An arginine on a loop of our target, a HIRAN domain-containing protein from Hyphomicrobiales, meets both chains of the starting antibody Fv, forming a salt bridge with each.

The target: MRPGRGWVVPVVGESRYQDVLQMLYRKNGGSGHDIKVSAALVPENDNAADPNAVRVEIESRGVGYLPREMALEYRAALGESSGQCSAKIVGGFELDGGSSAHFGVKLNLAWPPRMK

The starting design: VH: EVQLVESGGGLVQPKGSLKLSCATSGFTFSDYWMHWVRQAPGKDLEWVARIDTKSNNYATYYAASVKDRITISRDDSQSMLYLEMNSLRSEDTAMYYCVRSGGDDYDPALYFWGQGTTLTVSS VL: EIQMTQTTSSLSASLGDRVTISCRASQDIRNYLNWYQQQPDGAVKLLIYYTSKLESGVPSRFSGSGSGTDYSLTITNLEQEDIATYFCQQDARLPLTFGGGTKLEIK

The predicted pose of the binder on its target:
């Protein structure tokens, strides 16, 4: 995938994948800072939430999705093609009441998306 | 406190019509996808329909068994969900549940359920 | 559509027991598997979502596991309040589909 000018493309739906993100974060040397990883973008045609969904995977594990409107733009530009890009796992904040940190993912991807 | 209260069930003759309502409170109704799920007596739970939020133009989705006979709708200003059913059949006899899931966070899990309202289609 | 199978329709156990309820999908559902508890009066409550995530307020004696097509719900230290019917449900693809349920009785 063509890189953008930073890790500014958001990933949504990460709340279901917090244990996976924590594992990936620590496995890749995370300790209070963002870490760079490779992400795959995988069209998911029959997704219950959105038939145009584009799943984001890190090390073959689902970690979230492109936002709905960006998924449509991805599909318009690239059809059914999967892609890869640089990503960051970003740490969250500890919430009141002692909840664990919430992790997020940001992608480095040119917009509109293109293959090289 | 999240509350989902279904109403409008009752006894209806075959080929009749009925409109179920769900009054909601305790959350920002317009932010969430809403569903209807039903259960015939002694049978499995069956997902019936979903309606999305304004951000996806109130897109609707239906189970094949009810498509073209059933319309899901919502009124965000009154925090109401509806299910209009036409051409009723005996297999539509069930408890009908109003259900809230996620929204733009890509989360279709069925987090909150109402107590249900019973529709009986008799001959 | 994805068919969900719970081969055990009813299960009898004693207080304090450990029970496991199985659920099988007709195709890979990539851990998009939820468990619901239905009380005898018809009230339905989400227990577990995404295979193993406990919903808020659900006791830690409930747990879920599985992958691919095979999933299970485990209840340890059974209590009287656990008398209910338990349904699995996939949310990987529309239509959302439920298993046939497993009725748990305390003997």
């Amino acid at each position: 995938m063509r890189p953008g000018r930073g890790w500014v493309v958001p990933v949504v739906g990460e709340s279901r994948y917090q244990d996976v993100l924590q594992m990936l974060y620590r496995k890749n040397g995370g300790s209070g800072h963002d870490i760079k990883v490779s992400a795959a973008l995988v069209p998911e045609n029959d997704n219950a939430a959105d038939p145009n969904a584009v799943r984001v995977e890190i090390e073959s594990r689902g970690v979230g999705y492109l936002p709905r409107e960006m998924a449509l733009e991805y599909r318009a530009a690239l059809g059914e093609s999967s892609g890869q890009c640089s990503a960051k796992i970003v740490g969250g904040f500890e919430l009141d009441g002692g909840s664990s940190a919430h992790f997020g993912v940001k992608l480095n991807l040119a917009w509109p998306p293109r293959m090289k | 406190e999240v509350q989902l209260v279904e109403s409008g069930g009752g006894l209806v003759q075959p080929k009749g019509s009925l409109k179920l309502s769900c009054a909601t409170s305790g959350f920002t109704f317009s932010d969430y996808w809403m569903h209807w799920v039903r259960q015939a007596p002694g049978k499995d739970l069956e997902w019936v329909a979903r309606i999305d939020t304004k951000s996806n133009n109130y897109a609707t989705y239906y189970a094949a068994s009810v498509k073209d006979r059933i319309t899901i709708s919502r009124d965000d200003s009154q925090s109401m969900l509806y299910l209009e059913m036409n051409s009723l059949r005996s297999e539509d006899t069930a408890m009908y549940y109003c259900v809230r899931s996620g929204g733009d966070d890509y989360d279709p899990a069925l987090y909150f359920w109402g107590q249900g309202t019973t529709l009986t289609v008799s001959s | 559509e994805i068919q969900m199978t719970q081969t055990t329709s009813s299960l009898s156990a004693s207080l304090g027991d450990r029970v496991t309820i199985s659920c099988r999908a007709s195709q890979d559902i990539r851990n998009y598997l939820n468990w619901y508890q239905q009380q005898p009066d018809g009230a339905v409550k989400l227990l577990i979502y995404y295979t193993s995530k406990l919903e808020s307020g659900v006791p830690s004696r409930f747990s879920g596991s599985g992958s691919g097509t095979d999933y299970s719900l485990t209840i340890t230290n059974l209590e009287q309040e656990d008398i209910a019917t338990y349904f699995c449900q996939q949310d990987a693809r529309l239509p959302l589909t439920f298993g046939g349920g497993t009725k748990l009785e305390i003997k």

Structures and binding changes alike are computed, not measured, and reflect how a predictive model rates each variant's interface. Numbering runs sequentially along each chain, with no antibody scheme applied.

That arginine is target Arg16, and its partners are heavy-chain Asp107 and light-chain Asp91. Both chains also touch a second target loop, around Ala48 and Ala49. We compare each mutant with the reference, the best design so far, beginning with the starting Fv.

Problem: Heavy-chain Tyr106, in CDR-H3, lies against target Val12, Ala49, Asp50, Ala53, Tyr65 and Arg68, and hydrogen-bonds to Asp50 and the Leu66 backbone. With phenylalanine in place of Tyr106, does predicted binding go down?

Solution: Yes, it goes down, and the model cannot place the antibody reliably. Phenylalanine keeps the ring but lacks the hydroxyl, which suggests that the hydrogen bonds matter.

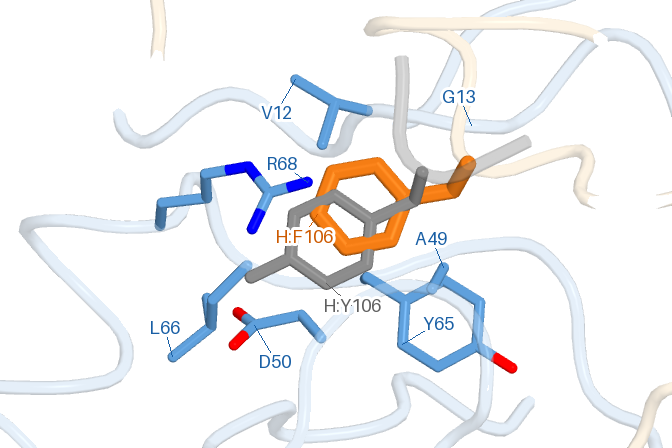
Phenylalanine (orange) in place of heavy-chain Tyr106 (gray), with target residues including Asp50, Tyr65 and Leu66 in blue. Here and below, any dashes link polar atoms that lie close in one sampled model; the discussion ignores those that don't recur across predictions.

Problem: Light-chain Ala92, in CDR-L3, shares a backbone-to-backbone hydrogen bond with target Ala48. Is the interaction likely to be reinforced by proline in place of Ala92?

Solution: No, it is predicted to be undermined, and no dependable binding arrangement emerges. Proline is bulkier and restricts the backbone, so it may distort the stretch that meets Ala48.

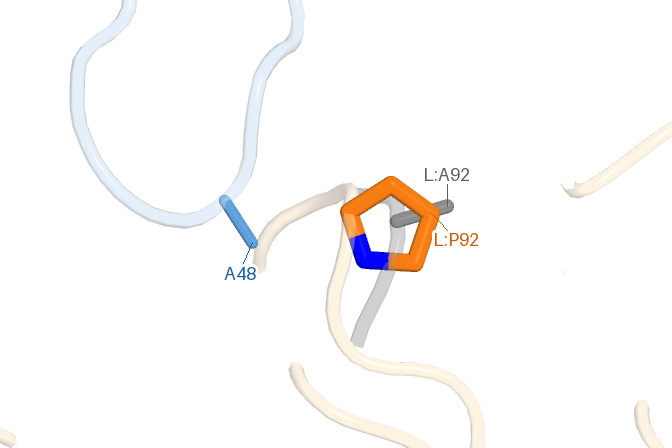
Proline in place of light-chain Ala92, overlaid on the reference pose beside target Ala48.

Problem: Heavy-chain Tyr32, in CDR-H1, makes no consistent contact with the target. With histidine in place of Tyr32, is the mutant expected to bind less well than the reference?

Solution: Yes, less well, and its modelled placement becomes uncertain. The contacts do not explain this.

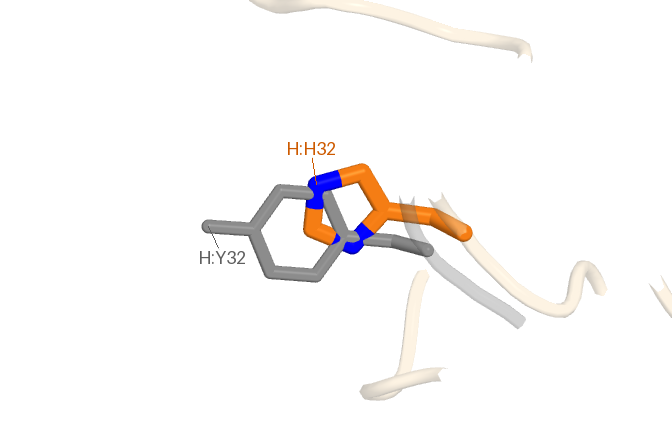
Histidine in place of heavy-chain Tyr32, with no target residue near enough to draw.

Problem: Heavy-chain Asp105, in CDR-H3, only grazes target Gly13. Is tyrosine in place of Asp105 likely to strengthen binding?

Solution: No, the prediction is weaker binding, with no trustworthy complex to inspect. Perhaps the added bulk or lost charge unsettles the loop carrying heavy-chain Tyr106.

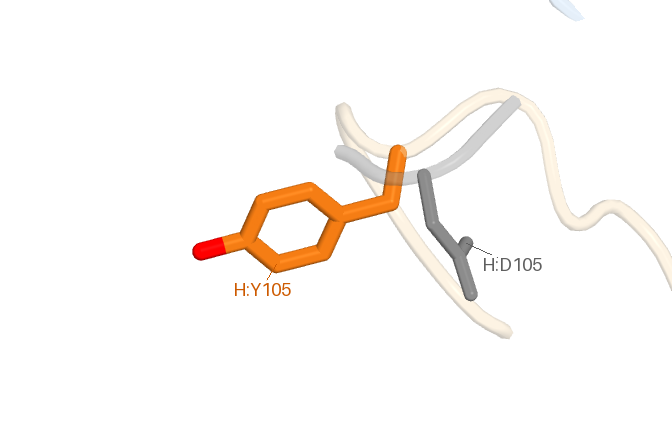
Tyrosine in place of heavy-chain Asp105, with no target residue within drawing range.

Problem: Heavy-chain Asn56, in CDR-H2, just brushes target Arg68. Would you call glutamate in place of Asn56 a favourable change for binding?

Solution: Yes, it is predicted to be favourable. Glu56 rests against Arg68, and three other heavy-chain contacts appear: Asp52 forms a salt bridge with target Arg68, Asp104 hydrogen-bonds to target Ser15, and Asp105 meets target Val12. The longer side chain probably reaches the arginine more easily. This mutant becomes the reference.

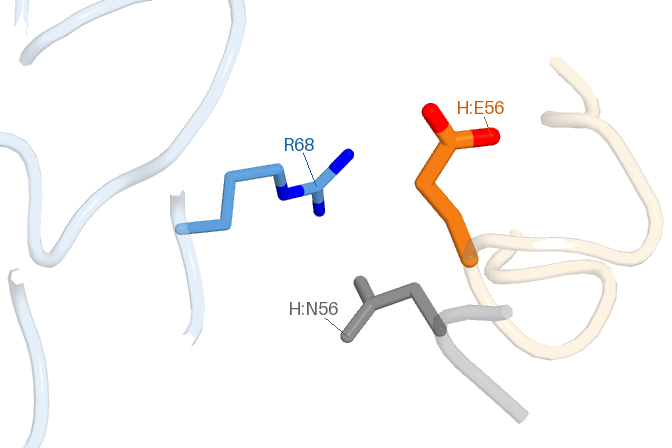
Glutamate in place of heavy-chain Asn56, with target Arg68.

Problem: Heavy-chain Asp107, in CDR-H3, presses against target Arg16 and forms a salt bridge with it. With glutamate in place of Asp107, should the mutant bind more or less avidly than the reference?

Solution: Far less avidly, the model predicts, and it finds no convincing pose. The charge is unchanged, so the likely trouble is one extra methylene in a closely fitted salt bridge.

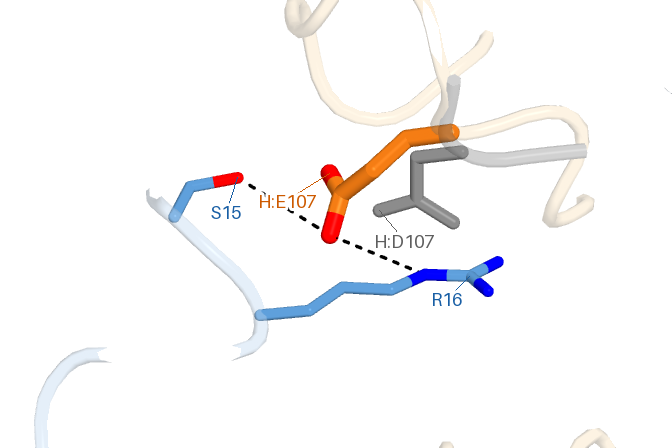
Glutamate in place of heavy-chain Asp107, with target Ser15 and Arg16.

Problem: Light-chain Tyr32, in CDR-L1, hydrogen-bonds to target Tyr17 and Tyr65. With asparagine in place of Tyr32, does predicted binding go down?

Solution: No, it goes up instead, by a large margin. Asn32 trades those bonds for one to target Arg16. Meanwhile, heavy-chain Asp104 loses its bond to target Ser15, and heavy-chain Asp107 loses its packing against Arg16 while keeping the salt bridge. A compact amide may suit the space around this arginine better than a large ring. We carry Asn32 forward alongside heavy-chain Glu56.

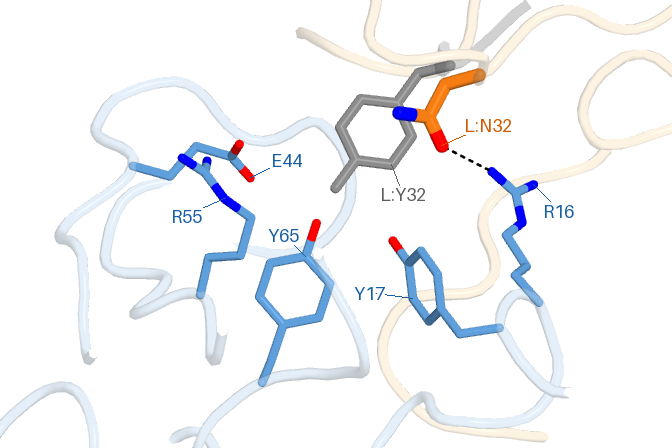
Asparagine in place of light-chain Tyr32, with target residues including Arg16, Tyr17 and Tyr65.

Problem: Heavy-chain Ala109, in CDR-H3, makes only glancing contact with target Arg16. Is the interaction likely to be reinforced by valine in place of Ala109?

Solution: No, the computed interaction is undermined. Valine still hardly reaches Arg16, and the salt bridge from heavy-chain Asp107 to that arginine disappears. The branched side chain may nudge the loop out of alignment.

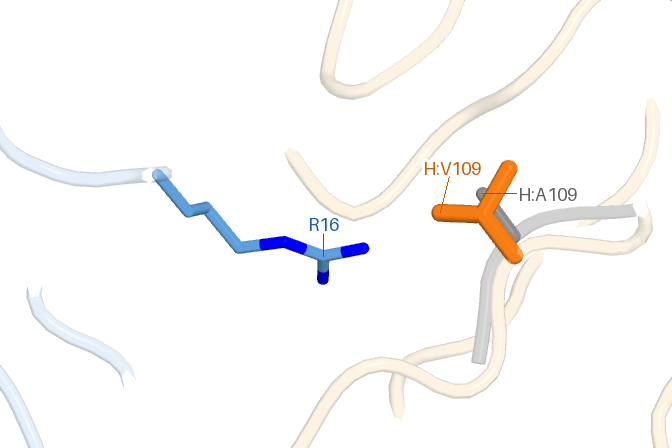
Valine in place of heavy-chain Ala109, with target Arg16.

Problem: Light-chain Tyr49, a framework residue, has no stable contact with the target. With isoleucine in place of Tyr49, does the mutant bind less well than the reference?

Solution: No, it is predicted to bind better. Ile49 settles against target Arg16 as light-chain Lys53 gives up its packing there, and heavy-chain Asp104 now lies against target Ser15 and regains their hydrogen bond. Isoleucine plausibly offers a better-shaped surface for the arginine's hydrocarbon stem. Ile49 joins the reference.

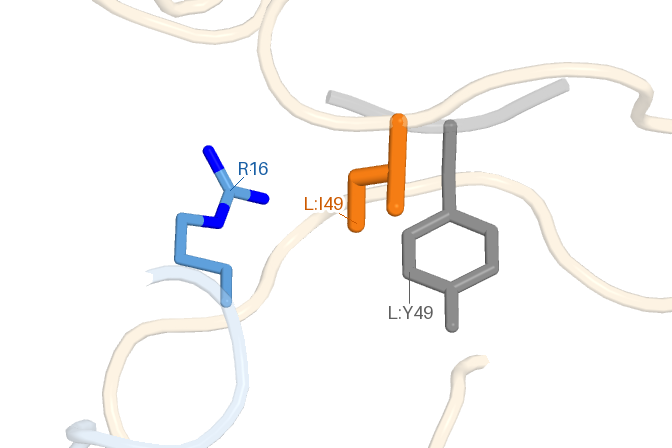
Isoleucine in place of light-chain Tyr49, with target Arg16.

Problem: Heavy-chain Tyr106 retains its original neighbours and its hydrogen bonds to target Asp50 and Leu66. Is isoleucine in place of Tyr106 likely to strengthen binding?

Solution: No, predicted binding weakens greatly. Isoleucine touches only target Ala49 and Tyr65 and makes neither hydrogen bond. Heavy-chain Asp105 gains a backbone hydrogen bond with target Arg68, while heavy-chain Asp104 loses its packing against target Ser15. Together with the phenylalanine mutant, this suggests that hydrophobicity alone cannot satisfy this pocket.

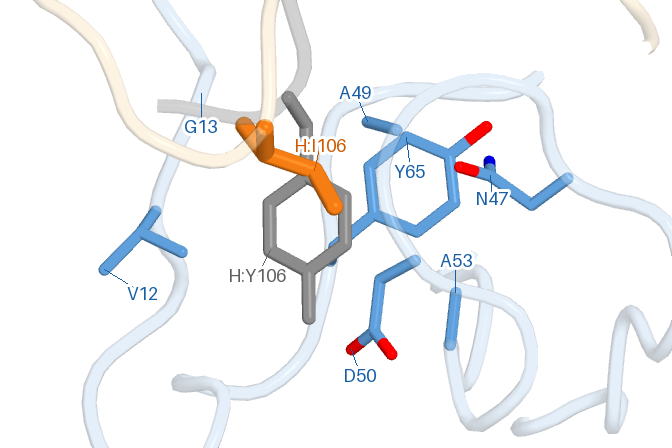
Isoleucine in place of heavy-chain Tyr106, with target residues including Val12, Ala49, Asp50 and Tyr65.

Problem: Heavy-chain Glu56 leans on target Arg68. Would you call glutamine in place of Glu56 a favourable change?

Solution: It is predicted to be neutral, neither favourable nor harmful. Glutamine makes the same contact without a charge, so reach probably explains the earlier gain over asparagine better than electrostatics does. The reference keeps Glu56.

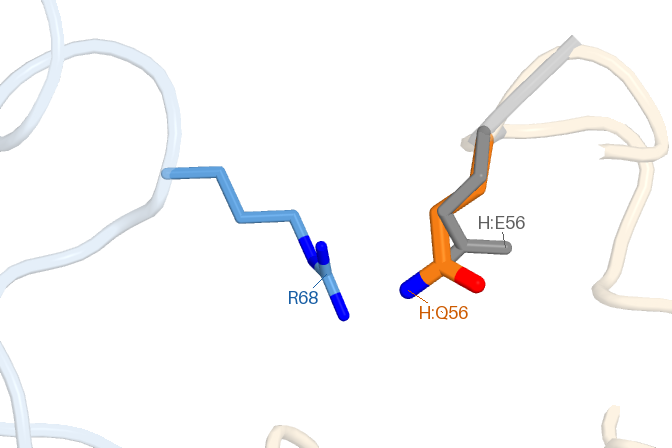
Glutamine in place of heavy-chain Glu56, with target Arg68.

Problem: Light-chain Arg93, in CDR-L3, lies against target Asp46 and forms a salt bridge with it. With valine in place of Arg93, should the mutant bind more or less avidly than the reference?

Solution: About equally avidly, by prediction. Valine loses the salt bridge but still touches Asp46, so the charge pair apparently contributes little.

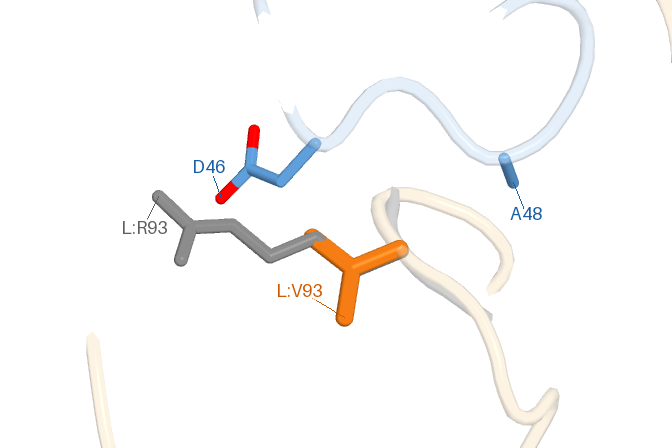
Valine in place of light-chain Arg93, with target Asp46 and Ala48.

Problem: The reference still pairs light-chain Arg93 with target Asp46. With lysine in place of Arg93, does predicted binding go down?

Solution: No, it stays about level. Lysine rests against Asp46 without forming a salt bridge, despite its positive charge. Simple contact seems sufficient.

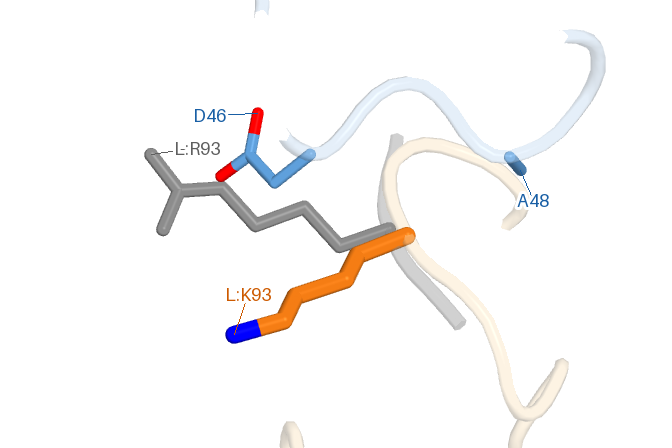
Lysine in place of light-chain Arg93, with target Asp46 and Ala48.

Problem: Light-chain Ala92 still bonds through its backbone to target Ala48. Is the interaction likely to be reinforced by tyrosine in place of Ala92?

Solution: No, it is expected to be undermined. The backbone bond survives, and heavy-chain Trp33 even gains contact with target Arg68, so the contacts leave the loss unexplained. Taken with proline, it hints that this position prefers a small residue.

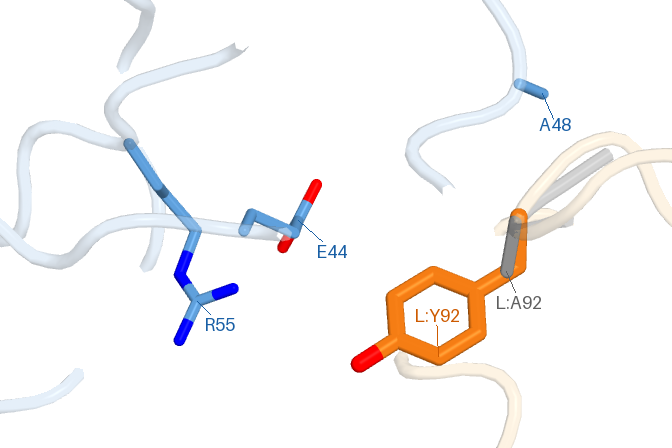
Tyrosine in place of light-chain Ala92, with target Glu44, Ala48 and Arg55.

Problem: Consider histidine in place of light-chain Arg93, the salt-bridge partner of target Asp46. Does this mutant bind less well than the reference?

Solution: No, it is modelled to bind about as well. Histidine sits against Asp46 and hydrogen-bonds to its side chain and backbone, while light-chain Lys53 regains contact with target Arg16. Polar bonds here may do little more than replace bonds to water. Arg93 stays.

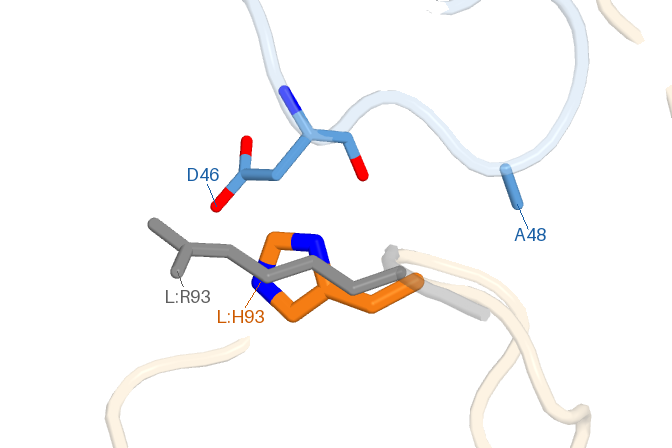
Histidine in place of light-chain Arg93, with target Asp46 and Ala48.

The best design overall carries three mutations: glutamate in place of heavy-chain Asn56, asparagine in place of light-chain Tyr32, and isoleucine in place of light-chain Tyr49. It is predicted to bind far better than the start, with a confidently modelled interface.

The final design: VH: EVQLVESGGGLVQPKGSLKLSCATSGFTFSDYWMHWVRQAPGKDLEWVARIDTKSENYATYYAASVKDRITISRDDSQSMLYLEMNSLRSEDTAMYYCVRSGGDDYDPALYFWGQGTTLTVSS VL: EIQMTQTTSSLSASLGDRVTISCRASQDIRNNLNWYQQQPDGAVKLLIIYTSKLESGVPSRFSGSGSGTDYSLTITNLEQEDIATYFCQQDARLPLTFGGGTKLEIK

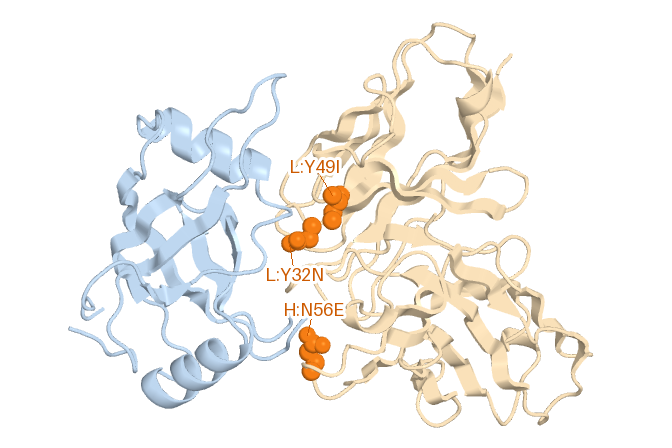
The final complex, with the target pale blue, the antibody pale orange and the side chains changed from the start as orange spheres.

What, then, does this target want? The predictions favour a close-fitting surround for target Arg16: aspartates at heavy-chain 107 and light-chain 91, a short amide at light-chain 32, and an aliphatic side chain at light-chain 49, next to light-chain Tyr50. They also favour tyrosine at heavy-chain 106, supplying both a ring for packing and a hydroxyl for hydrogen bonding, and a long polar residue, glutamate or glutamine, at heavy-chain 56 to reach target Arg68.

Along the target's Ala48 loop, they favour a small residue at light-chain 92 and tolerate varied chemistry at light-chain 93. Heavy-chain Trp33 and Arg50 and light-chain Leu94 also hold this loop, though, like light-chain Asp91 and Tyr50, they remain untested by mutation.

The predictions discourage replacing heavy-chain Tyr106, lengthening heavy-chain Asp107, putting histidine at heavy-chain 32, and adding bulk at heavy-chain 105, heavy-chain 109 or light-chain 92.